Reshaping a minibinder against an acyl-CoA thioesterase

A tyrosine sits on an exposed beta strand of this target, offering a partner both its backbone and its aromatic ring. The protein is an acyl-CoA thioesterase from unclassified Betaproteobacteria, possibly a single domain of it, and the binder is a 76-residue miniprotein. Every structure and binding effect here is inferred by computation rather than observed.

Target sequence: MKLEVPFEVLFGDSDPSGWVYYAAVFHYVAQAEARLFREAGFTGAAIVQEGYGLPRARVEVDYRRPLKVHDRGVVRAWIGHLGNSSIRMEFELIRDGEQEAAVTGSIIMVTVGLLAERAVPMLDSMRSGLMRFTESG

Starting binder: GEPLVRVVAEPHFVGVPVDPSQSPEERAEDQFQRLGDFTVTVRVNPNDPRFDDDIAEDHARYVKQSIEDFLALRRR

Folding the sequences together gives this model.
Amino acid sequence: MKLEVPFEVLFGDSDPSGWVYYAAVFHYVAQAEARLFREAGFTGAAIVQEGYGLPRARVEVDYRRPLKVHDRGVVRAWIGHLGNSSIRMEFELIRDGEQEAAVTGSIIMVTVGLLAERAVPMLDSMRSGLMRFTESG
Amino acid sequence: GEPLVRVVAEPHFVGVPVDPSQSPEERAEDQFQRLGDFTVTVRVNPNDPRFDDDIAEDHARYVKQSIEDFLALRRR
């Protein structure tokens, strides 16, 4: 299943050329990430209370079409891979009325024990909740 | 099609040679305790008519800074 979260490019998200600041994309992606995890049954705060973190270990982004002020669309997000201690979330930003994504990418996160400061197996509840967002293709 | 800009932030794992048989996920799992700084590679499409050499360099610098800021918010 792929999650879709609306976004809108605000005036403060663009640079003087009218292009969206590249980091603004990560604001939209972070909102989709948070929604995906909540629908999977957990939040960053909840897993920290259980002694776990999800630091980022790799980021890839392809900027394929410029985003402009007041563009609207969806962030489409899903899980491309679940390892023993890793999550690869994949994402696309698709403007309203278009079929091709303007931005595509992925983020690898690792489940880390905060006391041990090393990778640990993800909780069974996290794995089960994330499984519904895996690509079935 | 080729993107306008492609960015990869790859982790450096201190004191560990790259094992080409490992996926990025496997490497991050196995070597997390040695996670160092990221190498950020930015490639601007040279065939895009909106980019001359100076504009391409400016865009690459902005993208690199944005990724580094994003990573810094989530890492110490």

That tyrosine is the target's Y63, and the binder's first strand pairs with the stretch running from V59 to it. The binder's first helix reaches the target's N84–S86 loop and nearby sheet, while its second lies against Y22, A23 and F26. Each mutant is made from the best design so far, the reference, and all edits are to the binder.

L4M, E10D and F32K on the binder: predicted binding is down against the reference. M4 keeps its backbone bond to the target's Y63 and reaches P66, and D10 still pairs with the target's R58. The clearest loss is at binder position 32, where lysine leaves the hydrophobic patch of target P55, V110 and V112.

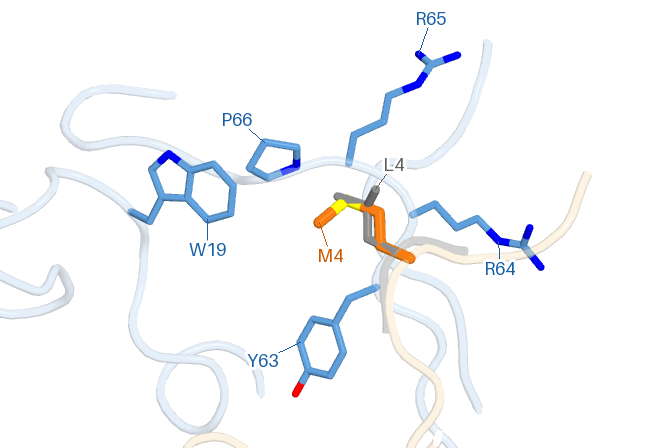
L4M near target W19, Y63, R64, R65 and P66, with the old side chain gray, the new one orange and target residues blue. The close-ups each come from a single predicted structure, whose polar contacts are dashed; a bond that most other predictions lack is treated as absent in the text.

The E29P, F38N, F70L mutant is predicted to associate far less readily, and its placement is unreliable. In the reference, E29 hydrogen-bonds to the target's N84–S86 loop, F38 rests on target A57, and F70 on target F26 and R56. Proline cannot make those bonds and may also distort the helix.

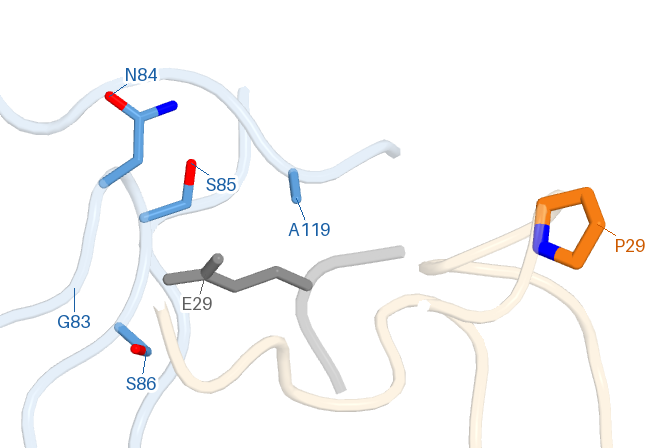
E29P, laid onto the earlier design's pose, near target N84, S85 and S86.

Assuming the binder acquires L4F, F32E and R50Q, the complex should be about as stable as before. F4 spreads onto the target's W19, Y22, Y63 and P66, and Q50 settles against W19. E32 trades the hydrophobic patch for a salt bridge to target R118, while the binder's Q33 moves onto P55 and V112. Gains and losses may cancel.

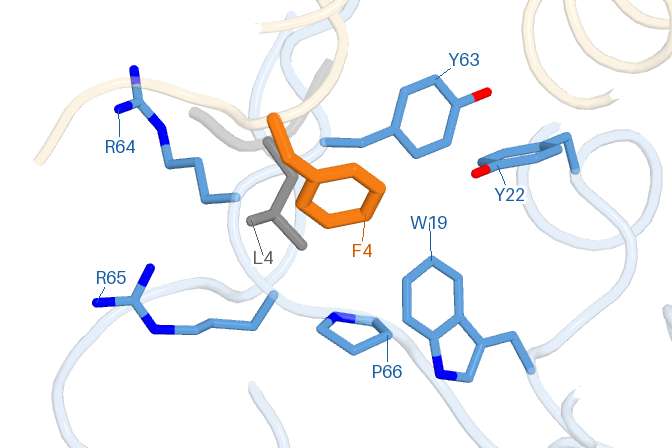
L4F among target W19, Y22, Y63, R64, R65 and P66.

If L4V, A9V and F70I are applied, binding is predicted to fall. Both valines preserve the strand pairing, and V9 adds contact with target V59, but V4 no longer reaches the target's R64 and R65. I70 leaves target F26 and R56 for A23. The shorter reach at these positions plausibly costs more than V9 returns.

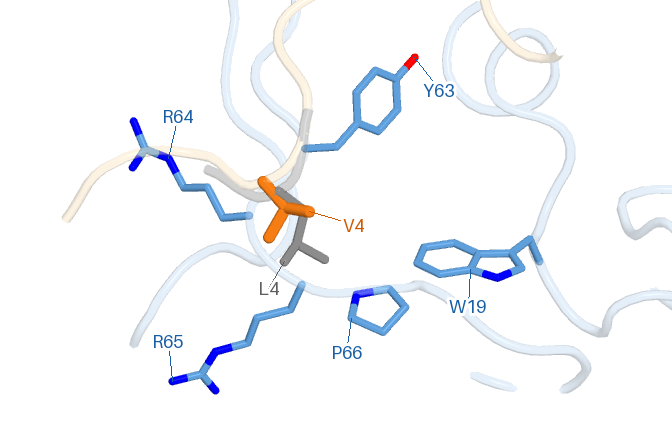
L4V beside target Y63, R64 and R65.

V5E, Q33F and F38E together: predicted binding is far down, with no trustworthy model of the complex. The binder's V5 lay against target Y22 and Y63, and F38 against A57, so two nonpolar contacts are offered carboxylates, which are costly to bury. Q33 was only marginally involved.

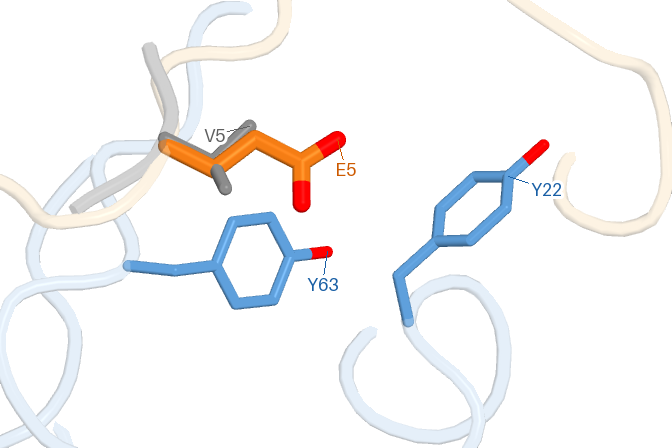
V5E beside target Y22 and Y63.

With P3F, V7N and E25Y, the binder is expected to associate far less readily, and it cannot be placed with confidence. P3 rested on target D62, V7 on Y63, and E25 formed a salt bridge with R88. Tyrosine removes that charge and asparagine is a poor strand former, so either could contribute.

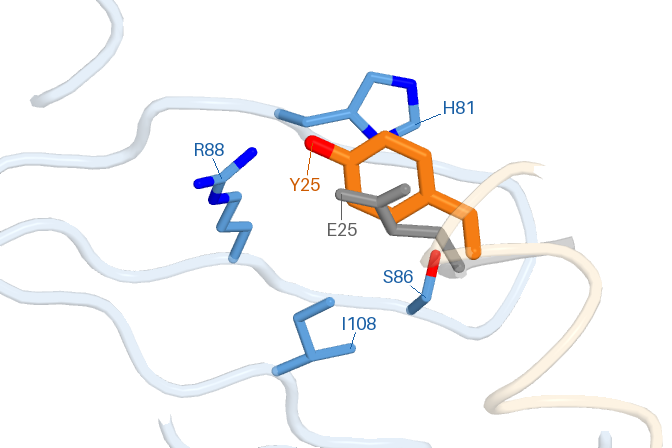
E25Y near target H81, S86, R88 and I108.

Given R6N, V63F and R74D, the modelled complex is less stable. N6 keeps a hydrogen bond to target D62 where arginine made a salt bridge. The binder's F63 adds contact with target A23, and D74 ends an unfavorable approach to target R56. Both look helpful, leaving the lost charge pair as the likeliest cost.

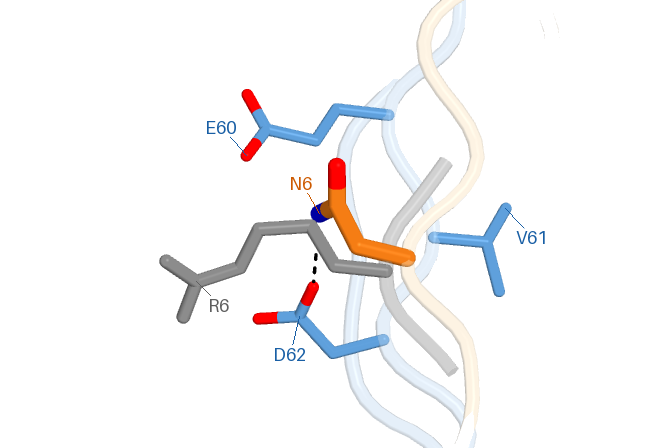
R6N beside target E60, V61 and D62.

If the binder takes L4Q, E25K and E29L, predicted binding drops sharply and the pose becomes uncertain. K25 would face the target's R88 with a like charge, and L29 has no side-chain group to bond to the serine loop. Q4 also puts a polar group where leucine lay along target R64 and R65.

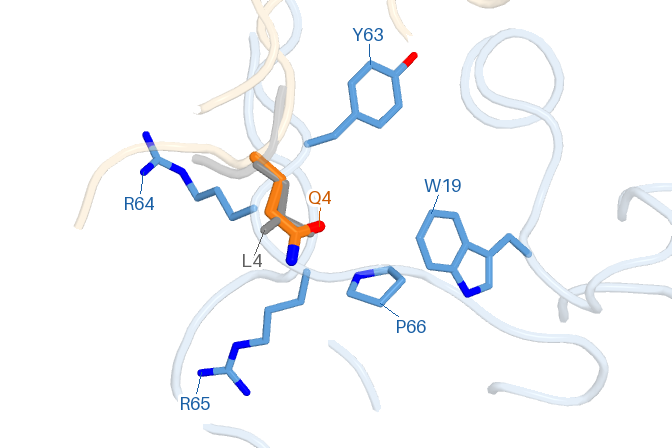
L4Q near target Y63, R64, R65 and P66.

P24M, E29A and F70T on the binder: predicted binding is down, again without a dependable pose. The edits alter P24's contact with target R58, remove the carboxylate that held the serine loop, and take the ring away from target F26. E29 is a recurring suspect, though it has not been changed alone.

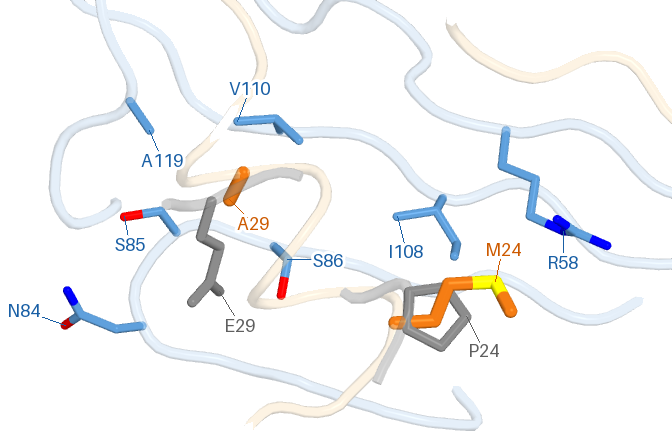
E29A and P24M near target R58, N84, S85 and S86.

The R6E, F38P, S66T mutant is predicted to associate less readily. E6 now faces target D62 with the same charge, and P38 loses target A57, while T66 gains contact with target F26. Together with R6N, this suggests that binder position 6 is best kept positive, although a proline in the second strand could hurt too.

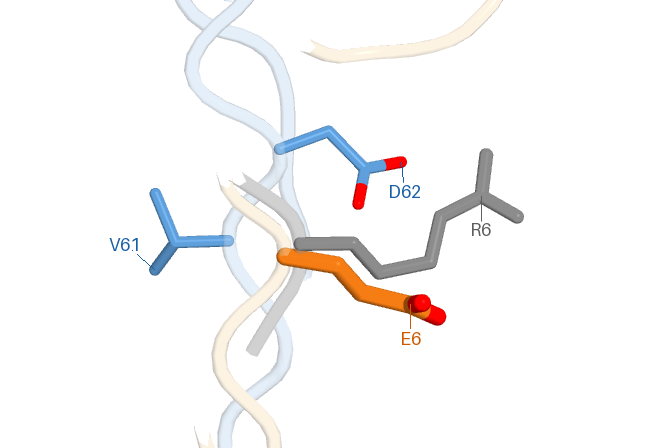
R6E beside target V61 and D62.

Assuming F32K, F38Y and F70W, the complex is expected to be about as stable as the reference. K32 again abandons the hydrophobic patch, but Y38 hydrogen-bonds to the backbone of target R56, and W70 covers target A23 and F26. Losing F32 thus seems tolerable in some combinations, perhaps because the new aromatics compensate.

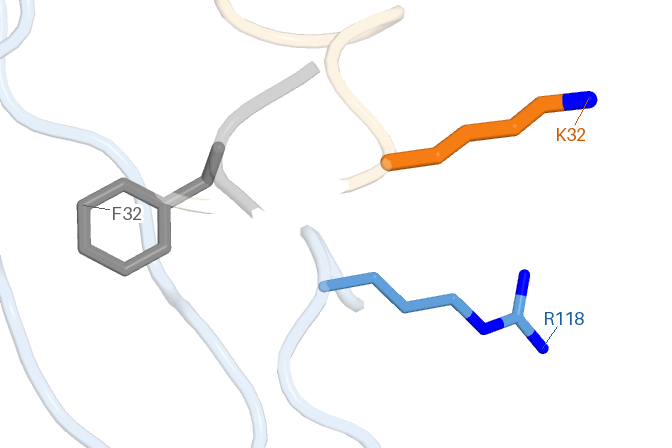
F32K near target R118, with the old binder laid onto the new pose.

If L4I, E25L and E29Y are applied, binding is predicted to go down. I4 behaves like leucine. L25 still touches target I108 but loses the R88 salt bridge, and Y29 leaves the serine loop for target P55, A57 and V112. The binder shifts, and its F32 loses P55 and V112, so the new contacts appear mostly to displace old ones.

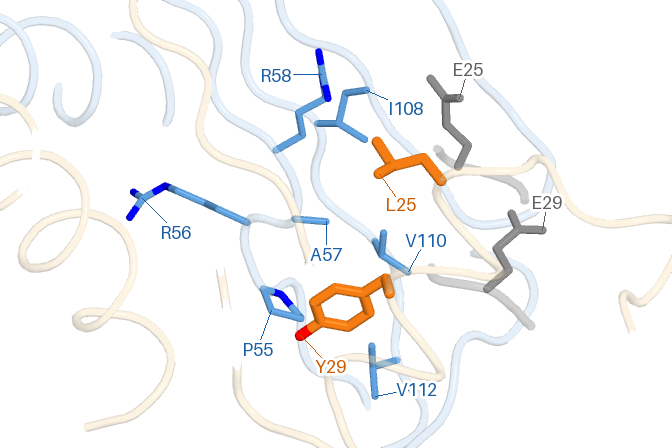
E29Y and E25L near target P55, A57, I108 and V112, with the old binder laid onto the new pose.

P11A, I55A and H59L together: predicted binding is far up, and this mutant becomes the reference. Unlike proline, A11 has an amide hydrogen, and it forms a backbone bond with target A57 that extends the strand pairing. L59 gives up histidine's contacts with target W19 and Y22 to sit on target F26 and V59, a nonpolar surface that suits leucine. The small A55 just reaches target Y22. The pose shifts, and no single edit can be given the credit.

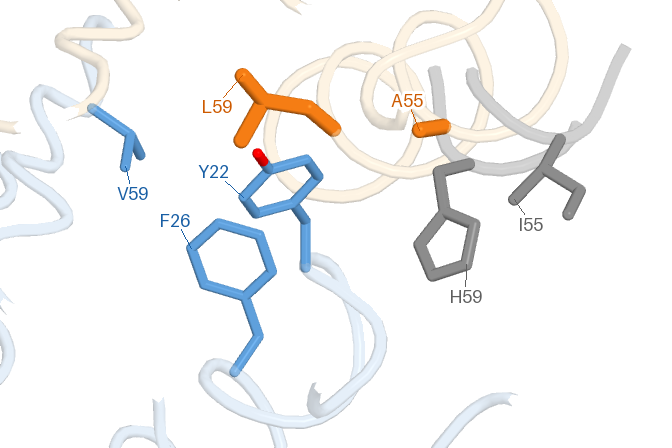
H59L and I55A near target Y22, F26 and V59, with the old binder laid onto the new pose.

Adding V5A, D58A and R74A gives a mutant predicted to associate more readily, and these edits are also carried forward. A5 keeps both its backbone bond and its contact with target Y63. A58 moves from target A23 to F26, with no charge left beside that ring. A74 loses the salt bridge to target E117 that arginine made in the shifted pose, but touches L114. The binder's A55 and L59 gain contact with target Y22 and V61 respectively, suggesting that smaller side chains let the helix seat more closely.

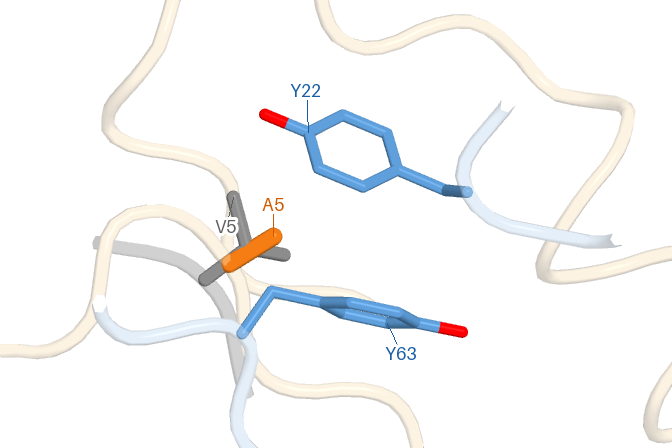
V5A beside target Y22 and Y63.

Should the binder acquire F32P, I67V and A74R, the modelled complex is far less stable. F32 had covered target P55, A57, V110 and V112 and made a backbone bond to A119; proline loses all of this and probably disturbs the helix. V67 stays peripheral. R74 regains target E117, but the binder's R75 loses it, so little is gained there.

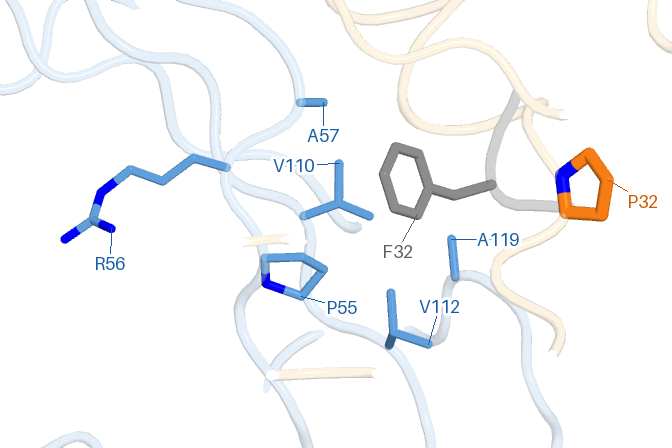
F32P near target P55, A57, V110, V112 and A119.

If P46A, A58I and F70L are applied, predicted binding stays about flat. Binder position 46 remains off the interface, and I58 touches target A23 instead of F26. L70 holds target G53, P55 and V112 while releasing G113 and L114. In this pose a smaller hydrophobic residue seems adequate, perhaps helped by new polar contacts from the binder's R50 to target D15 and S17.

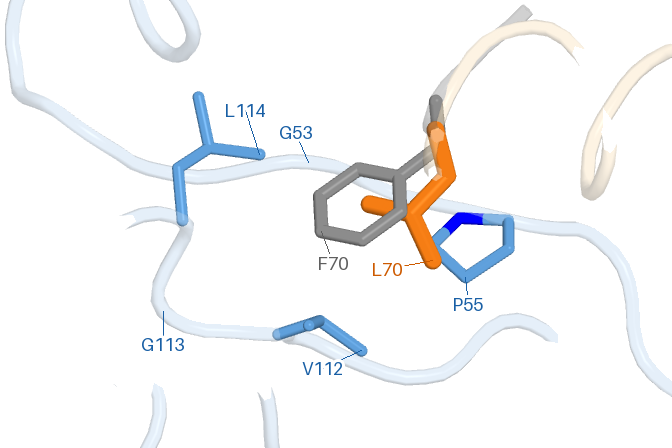
F70L among target G53, P55, V112, G113 and L114.

A11D, Y62F and I67F on the binder: predicted binding is far down. D11 keeps the backbone bond but sets a charge against target A57. F62 adds contact with target F26 yet lacks the hydroxyl for tyrosine's hydrogen bond to R56, and F67 only grazes target P55. The binder's L4 and V7 also slip off the target's Y63 ring. These changes only partly explain so large a drop.

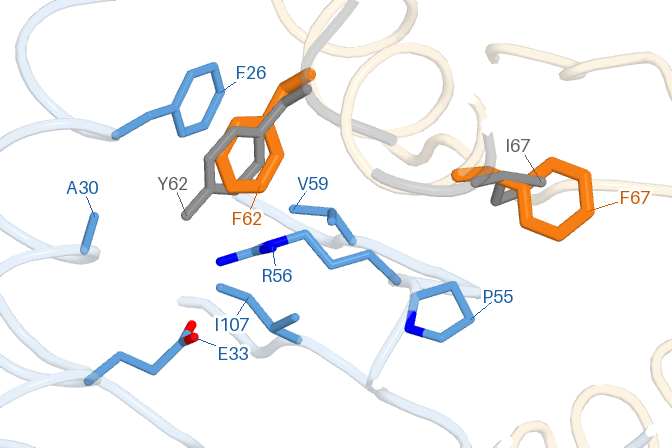
Y62F and I67F near target F26, P55, R56 and V59.

The A9F, R27N, A74S mutant is expected to associate far less readily. N27 removes a like charge near target R58, and S74 loosens against target L114 and E117. F9 contacts target V59, while the binder's L59 loses that residue and A58 loses target F26. The ring may wedge the helix away; the earlier mutant with a larger residue at binder position 9 also fared worse.

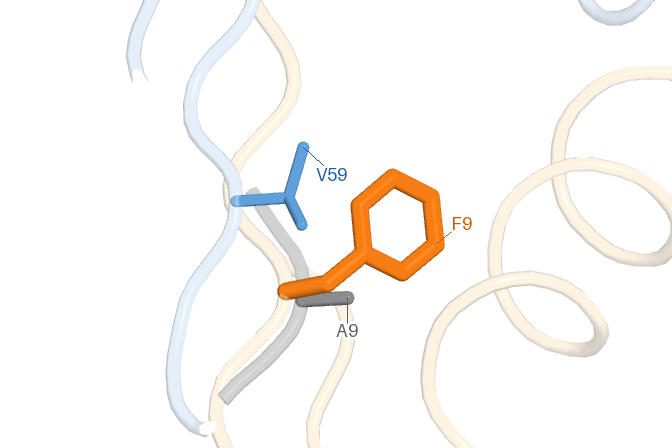
A9F beside target V59.

Assuming Q33N, D54V and A55S, the complex is predicted to be less stable. N33 remains marginal and V54 makes no lasting contact. S55 keeps target Y22 but loses Y63, and the binder's A58 and R75 lose target F26 and E117 respectively. A hydroxyl may suit this aromatic niche less well than a plain methyl group.

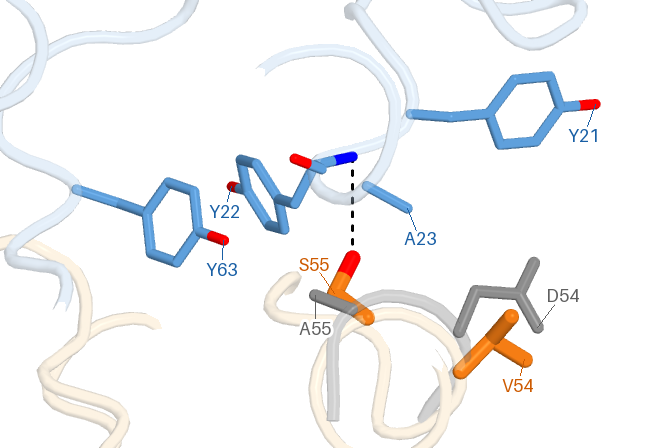
A55S and D54V near target Y22, A23 and Y63.

The best design overall carries V5A, P11A, I55A, D58A, H59L and R74A. It is predicted to bind far better than the starting binder, with a confidently modelled interface.

Final binder: GEPLARVVAEAHFVGVPVDPSQSPEERAEDQFQRLGDFTVTVRVNPNDPRFDDDAAEALARYVKQSIEDFLALARR

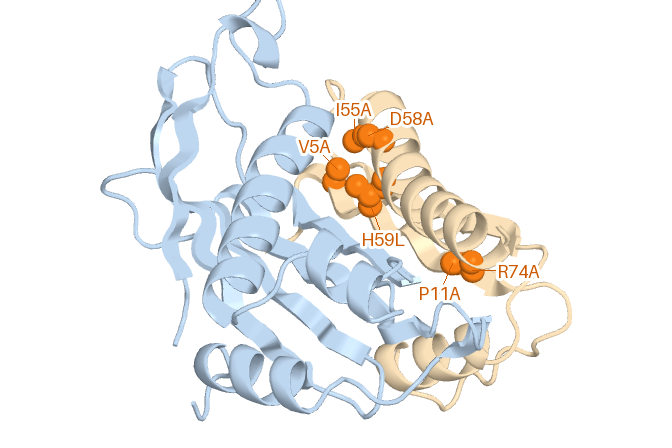
The whole final complex, with the target pale blue, the binder pale orange and the side chains that differ from the start as orange spheres.

Because the edits came in groups, individual preferences remain inferences. The predictions favor a binder strand that pairs with the target all the way from A57 to Y63, with small nonpolar residues at binder positions 5, 9 and 11, and hydrophobic ones at 4 and 7. They favor matched charges around it: binder R6 against target E60 and D62, E10 against R58, and E25 against R88, with E29 hydrogen-bonded to the N84–S86 loop.

Along the second helix, the models favor alanine at binder position 55 by target Y22 and Y63, a nonpolar residue at 58, leucine at 59 over target F26, V59 and V61, and a tyrosine at 62 that can bond to target R56. Binder F32 and a sizeable hydrophobic residue at 70 cover the target's patch around P55 and V112. The predictions count against proline in the first helix or at binder position 11, bulk at 9, charges at 5 and 11, and removing or reversing the charges at 6, 25 and 29.